Side-chain swaps in a minibinder against ElaA

The target is the ElaA protein from Nevskiaceae.

Target sequence: MTDVVFRWYDWHALDADTLYGLLRLRADVFIVEQQCAYADIDGLDPRCLHLCGHDTDGNLLAYLRLLPPGVKVPQVAIGRLVVHPSARGGGLGRRAMREALMQCAERYPGQSVFLSGQAHLQRFYASLGFAPISAPYLEDGIPHIDMLRKTP

Starting binder sequence: SEEEEAENAAKLAELEALYEKFVANSEGATDDEISARIRTLAELSGSPLLKMIAEMFVKFIKEKGPPASSSLYQFFLIIKGYFMDDQFVV

All structures and outcomes here were computed by a predictive model, and none was measured in an experiment.

Variant 1. Ile78→Tyr, in helix 4 of the binder, was predicted to impair binding relative to the starting design. Ile78 had rested against the target's His120. With tyrosine there, the binder could not be placed reliably on the target, so no new contacts could be read. One plausible reason is that the space beside His120 was too tight for a large aromatic ring. The starting design remained the current lead.

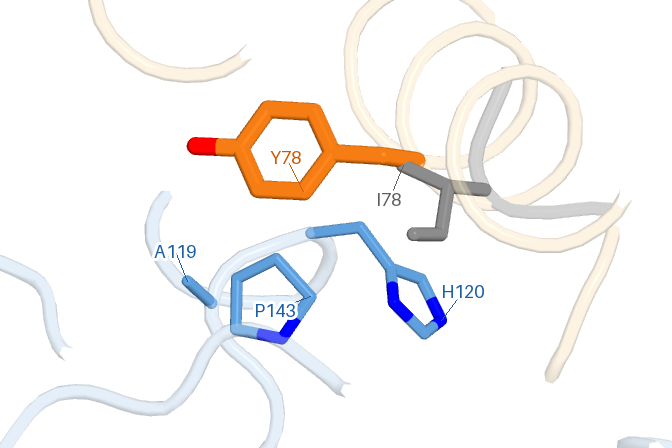
Ile78→Tyr, with the old side chain in gray, the new one in orange, and target residues Ala119, His120 and Pro143 in blue. Here and below, any dashes link polar atoms that lie close in one sampled model; the text counts only contacts that most of the models share.

Variant 2. With Tyr73→Gln + Asp86→Pro, predicted affinity fell. Tyr73, in helix 4, had hydrogen-bonded to the backbone of the target's Glu33 and lain against Gln35, while Asp86, in helix 5, had only grazed the target's Gly91, Arg94 and Phe124. The new complex was too uncertain to interpret. Losing the tyrosine's contacts could have done the harm, as could a proline distorting helix 5, and the two effects cannot be separated. Neither swap was kept.

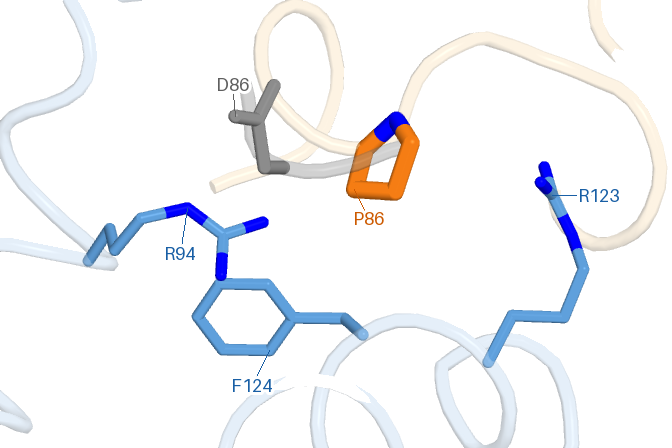
Asp86→Pro, shown with the target's Arg94, Arg123 and Phe124.

Variant 3. Ser70→Thr was predicted to improve binding. Serine and threonine alike made only glancing contact with the target's Gln35 from this spot in helix 4, but one turn along, the binder's Gln74 gained packing against the target's Ile142. Threonine keeps the hydroxyl and adds a methyl group, which may have subtly adjusted how the helix sat, although its own contacts do not explain the gain. This variant became the current lead.

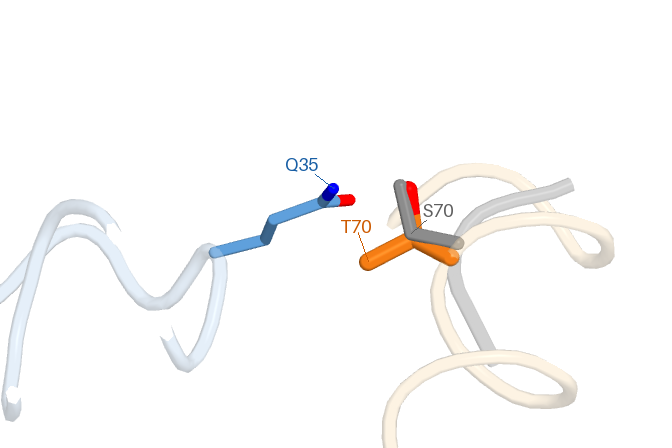
Ser70→Thr beside Gln35 of the target.

Variant 4. Ile78→Ala left predicted affinity about where it was. Despite its much smaller side chain, alanine still packed against the target's His120. Elsewhere, the binder's Leu49 picked up contact with the target's Gln122, and its Tyr82 with the target's Arg123. Taken with the tyrosine result, this suggests that position 78 could give up bulk more easily than it could take on more. The current lead kept its isoleucine.

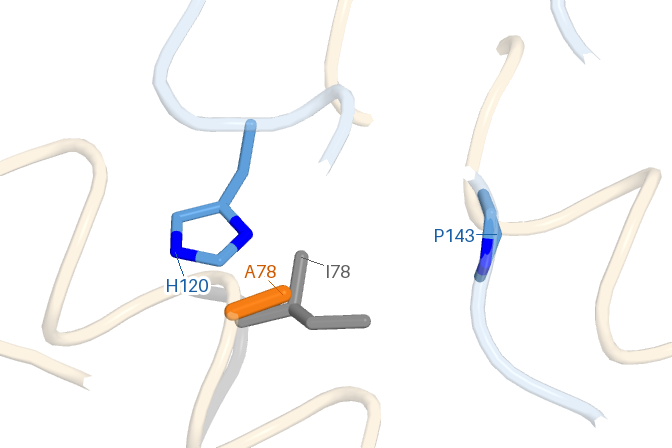
Ile78→Ala, with target residues His120 and Pro143.

Variant 5. Leu49→Arg, in helix 3, was predicted to diminish binding sharply. In the current lead, Leu49 sat against the target's His120; with arginine, no dependable arrangement of the two proteins emerged. A long, positively charged side chain probably suited this snug contact poorly, since partly burying a charge is costly without a partner to balance it. The swap was dropped.

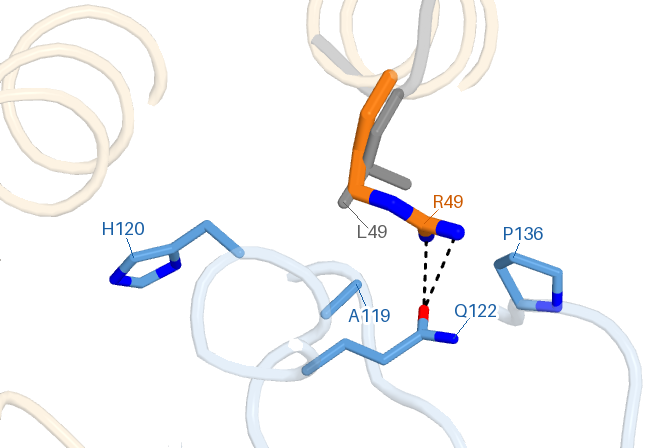
Leu49→Arg among the target's Ala119, His120, Gln122 and Pro136.

Variant 6. Leu77→Lys made no appreciable difference to predicted binding. The leucine, in helix 4, had packed against the target's Gln34, whereas the lysine lay along Glu33 and formed a salt bridge with it. The binder's Tyr82 also gained contact with the target's Arg123, but the salt bridge between binder Asp85 and target Arg94 disappeared. These changes may have offset one another, and a new charge pair often yields little because both partners must shed water to form it. Leu77 stayed in the current lead.

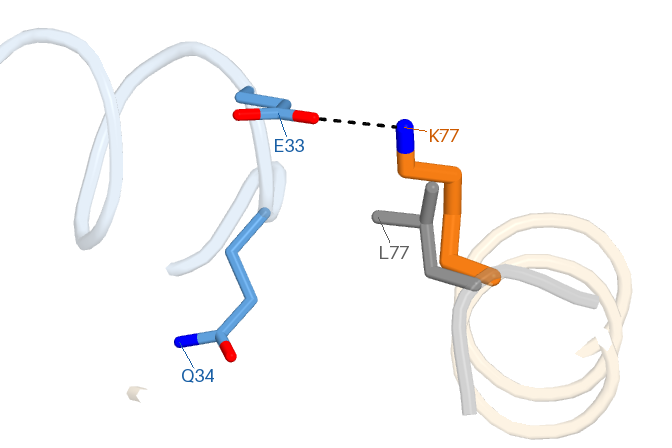
Leu77→Lys next to Glu33 and Gln34 of the target.

Variant 7. Predicted affinity held steady with Leu49→Val + Val90→Met. The shorter Val49 gave up leucine's packing against the target's His120 and merely brushed it and Ala119. At the binder's C-terminus, Val90 had touched the target's Phe30, while Met90 settled among Gly79, Arg80, Leu81, Leu115 and Tyr125 and made a main-chain hydrogen bond with Leu81. The binder's Asp86 also gained packing and a hydrogen bond to the backbone of the target's Gly91. The richer contacts around the tail thus brought no net predicted benefit in this pairing, and neither swap was carried forward.

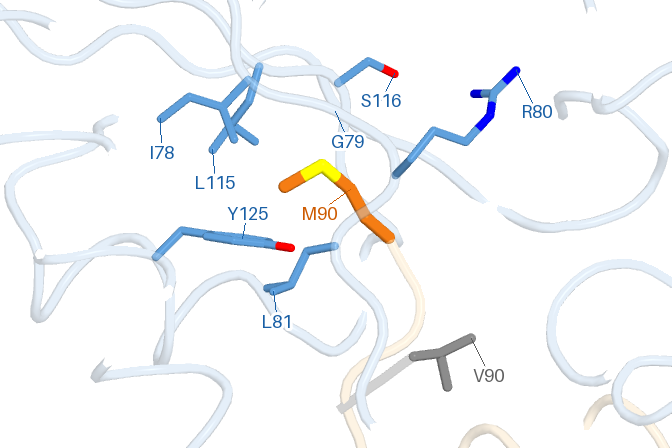
Val90→Met, with the old binder overlaid on the new pose and target residues including Gly79, Arg80, Leu81, Leu115 and Tyr125.

Variant 8. Phe60→Gly + Ile78→Ala was predicted to boost binding. Phe60, in helix 3, had covered the target's Leu138 and Gly141, and glycine retained only a faint contact with Leu138. Ala78 still met the target's His120, and the binder's Leu49 gained packing against the target's Gln122. Ile78→Ala alone had been neutral on the same lead, which points to the glycine or to the combination, though Phe60→Gly was not tested by itself. Removing bulk may have let the helices settle more comfortably, but the contacts offer no clear explanation. Both swaps entered the current lead, joining Thr70.

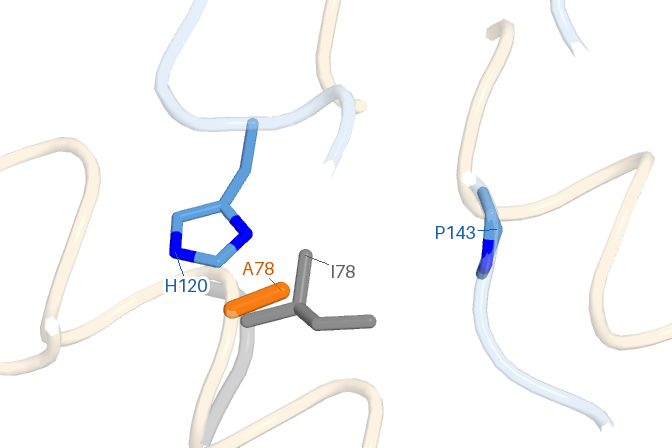
The Ile78→Ala swap of this pair, with the target's His120 and Pro143.

Variant 9. Phe88→Tyr + Val90→Ile had essentially no effect on predicted affinity. Phe88, in helix 5, had leaned on the target's Glu33 and Arg88; tyrosine stayed against Arg88 and hydrogen-bonded to Glu33. Ile90 kept valine's contacts with the target's Phe30, Gln34 and Gln118 and reached Val29 as well. Both swaps were conservative, and a hydrogen bond that replaces one to water may add little. The current lead was left as it stood.

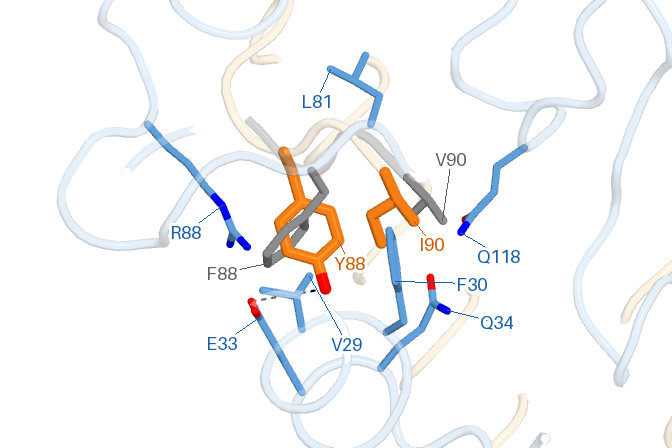
Phe88→Tyr + Val90→Ile, with target residues Val29, Phe30, Glu33, Gln34, Leu81, Arg88 and Gln118.

Variant 10. Tyr82→Trp, in helix 4, was predicted to impair binding. Tyrosine had packed against the target's Arg123. Tryptophan did so too, and its backbone added a hydrogen bond to that arginine, so the contacts do not account for the decline. Aromatic rings generally pair well with arginine's flat charged group, but the larger double ring may have been harder to accommodate here. Tyr82 was retained.

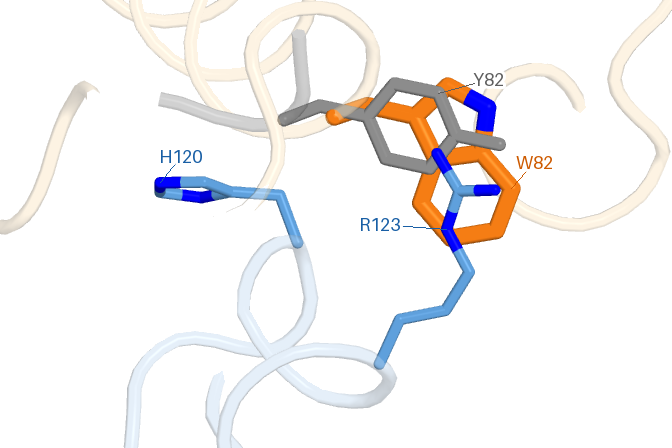
Tyr82→Trp alongside the target's His120 and Arg123.

Variant 11. With Asp85→Pro, predicted affinity rose substantially. Asp85, in helix 5, had formed a salt bridge with the target's Arg94, whereas proline only skimmed Leu121 and Phe124. The residues after it rearranged: binder Asp86 came to rest on target Gly89, and the backbones of binder Phe88 and Val89 each hydrogen-bonded to target Arg88. In exchange, Phe88 stopped packing against that arginine, and Val89 left the target's Leu81. Proline restricts the backbone, so it may have steered the tail into a shape better matched to this target loop, outweighing the lost salt bridge. Pro85 became part of the current lead.

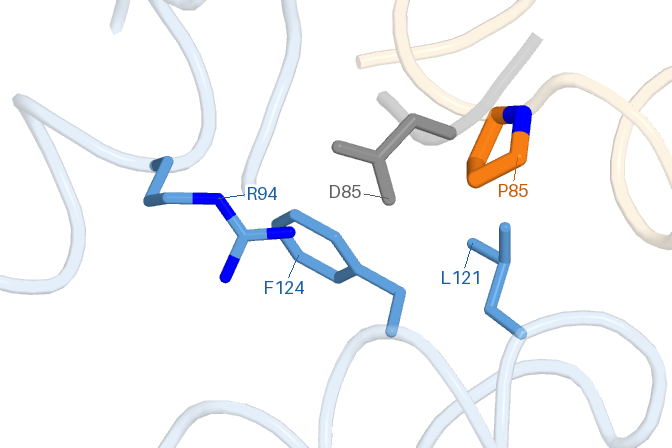
Asp85→Pro, with Arg94, Leu121 and Phe124 of the target.

Variant 12. Thr70→Ile was predicted neither to improve nor to impair binding. Isoleucine packed against the target's Gln35, which threonine had scarcely reached, yet the closer contact brought no evident advantage. The hydroxyl therefore seemed dispensable. Threonine and isoleucine both branch at the first side-chain carbon and serine does not, so that shape may be what the position favored. The current lead continued with Thr70.

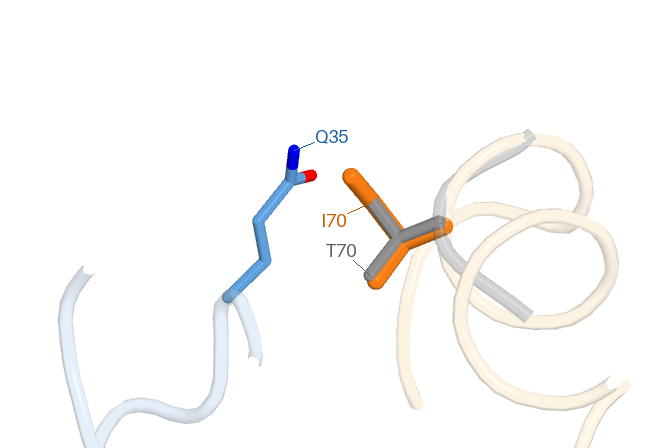
Thr70→Ile and the target's Gln35.

Variant 13. Leu49→Val, this time alone, left predicted binding much the same. Leucine had been lying against the target's Gln122, and valine made only marginal contact with it and with Ala119. Close packing at position 49 was apparently not essential. That suggests arginine's heavy penalty came from introducing charge or length, more than from removing the leucine. The swap was not adopted.

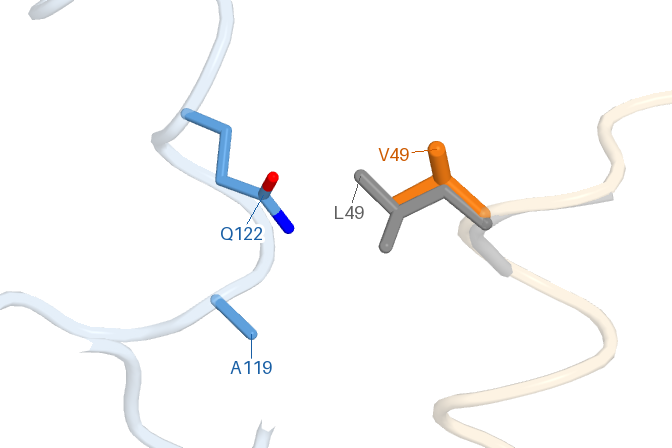
Leu49→Val near target residues Ala119 and Gln122.

Variant 14. For Glu4→Ser + Tyr82→Phe, predicted affinity was roughly unchanged. Glu4, in helix 1, had only a tenuous contact with the target's Arg123 in the current lead, and serine made no consistent contact with the target. Phe82 kept the ring against Arg123, although the hydrogen bond from its backbone to that residue was lost. At least in combination, the acid at position 4 and the hydroxyl at position 82 appeared expendable. Neither swap was taken up.

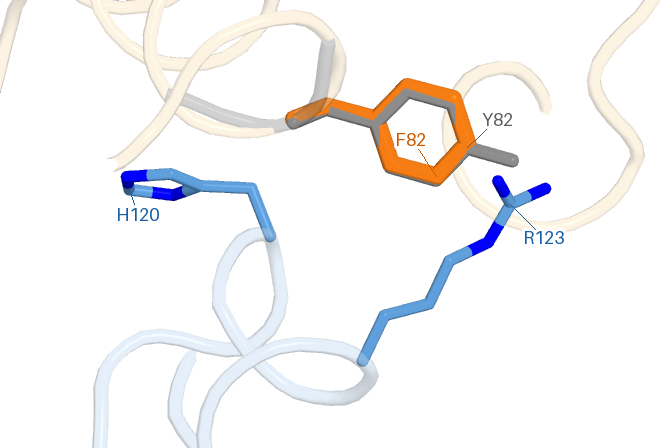
Tyr82→Phe, shown with His120 and Arg123 of the target.

Variant 15. Ile53→Tyr was predicted to diminish binding. Ile53, in helix 3, had nestled among the target's Ala119, His120 and Pro143. Tyrosine kept those contacts, extended to Pro136, and hydrogen-bonded to Gln122 and the backbone of Ala119, while the binder's Leu49 lost its packing against Gln122. The added contacts do not explain the outcome, but the ring may have crowded a site that isoleucine already filled well. The current lead kept Ile53.

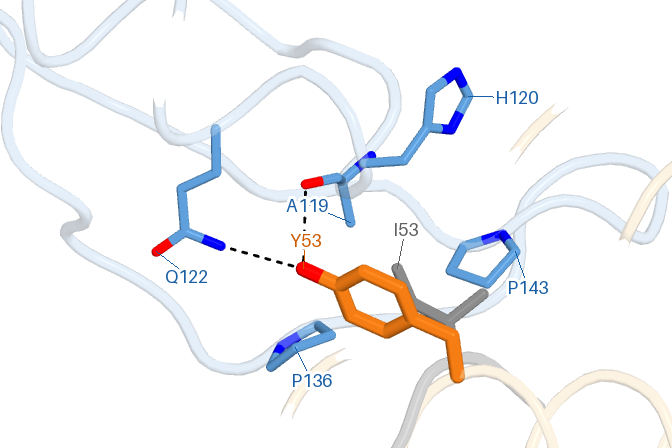
Ile53→Tyr amid the target's Ala119, His120, Gln122, Pro136 and Pro143.

The best design overall was variant 11, which carried Phe60→Gly + Ser70→Thr + Ile78→Ala + Asp85→Pro. Its predicted binding was far better than that of the starting design, and its interface was modelled with confidence.

Final binder sequence: SEEEEAENAAKLAELEALYEKFVANSEGATDDEISARIRTLAELSGSPLLKMIAEMFVKGIKEKGPPASTSLYQFFLAIKGYFMPDQFVV

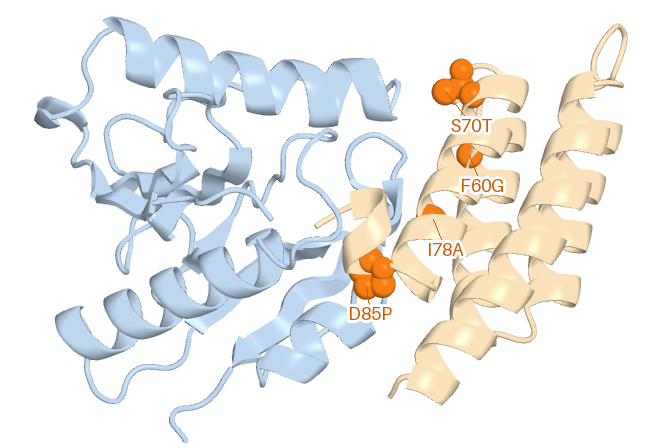
The whole final complex, with the target in pale blue, the binder in pale orange, and side chains that differ from the start as orange spheres.

Against this target, the predictions favor a nonpolar face on binder helix 3. In the final model, Met52, Ile53, Met56 and Phe57 together covered the target's Ala119, His120, Pro136, Tyr137, Leu138 and Pro143. Of those binder positions only 53 was varied, and isoleucine was preferred to tyrosine. Nearby, position 49 suited a modest aliphatic residue, either leucine or valine, and glycine at 60 was favored when paired with alanine at 78.

On helix 4, the predictions favor a small or aliphatic side chain at 78 against the target's His120, a single aromatic ring at 82 against Arg123, and threonine or isoleucine at 70. The binder's Tyr73 and Gln74 hydrogen-bonded to the target's backbone from Glu33 to Gln35 and seem worth preserving, though neither was tested alone. Position 77 accepted leucine or lysine. In helix 5, proline at 85 gave the largest predicted gain, with the binder's tail using its backbone to hydrogen-bond along the target's Arg88 to Gly93.

The swaps to avoid, by these predictions, are arginine at 49 above all, tyrosine at 53 or 78, tryptophan at 82, and glutamine at 73 together with proline at 86. Overall, the models favor compact side chains around the target's His120 and a suitably shaped tail over added bulk or extra contacts for their own sake.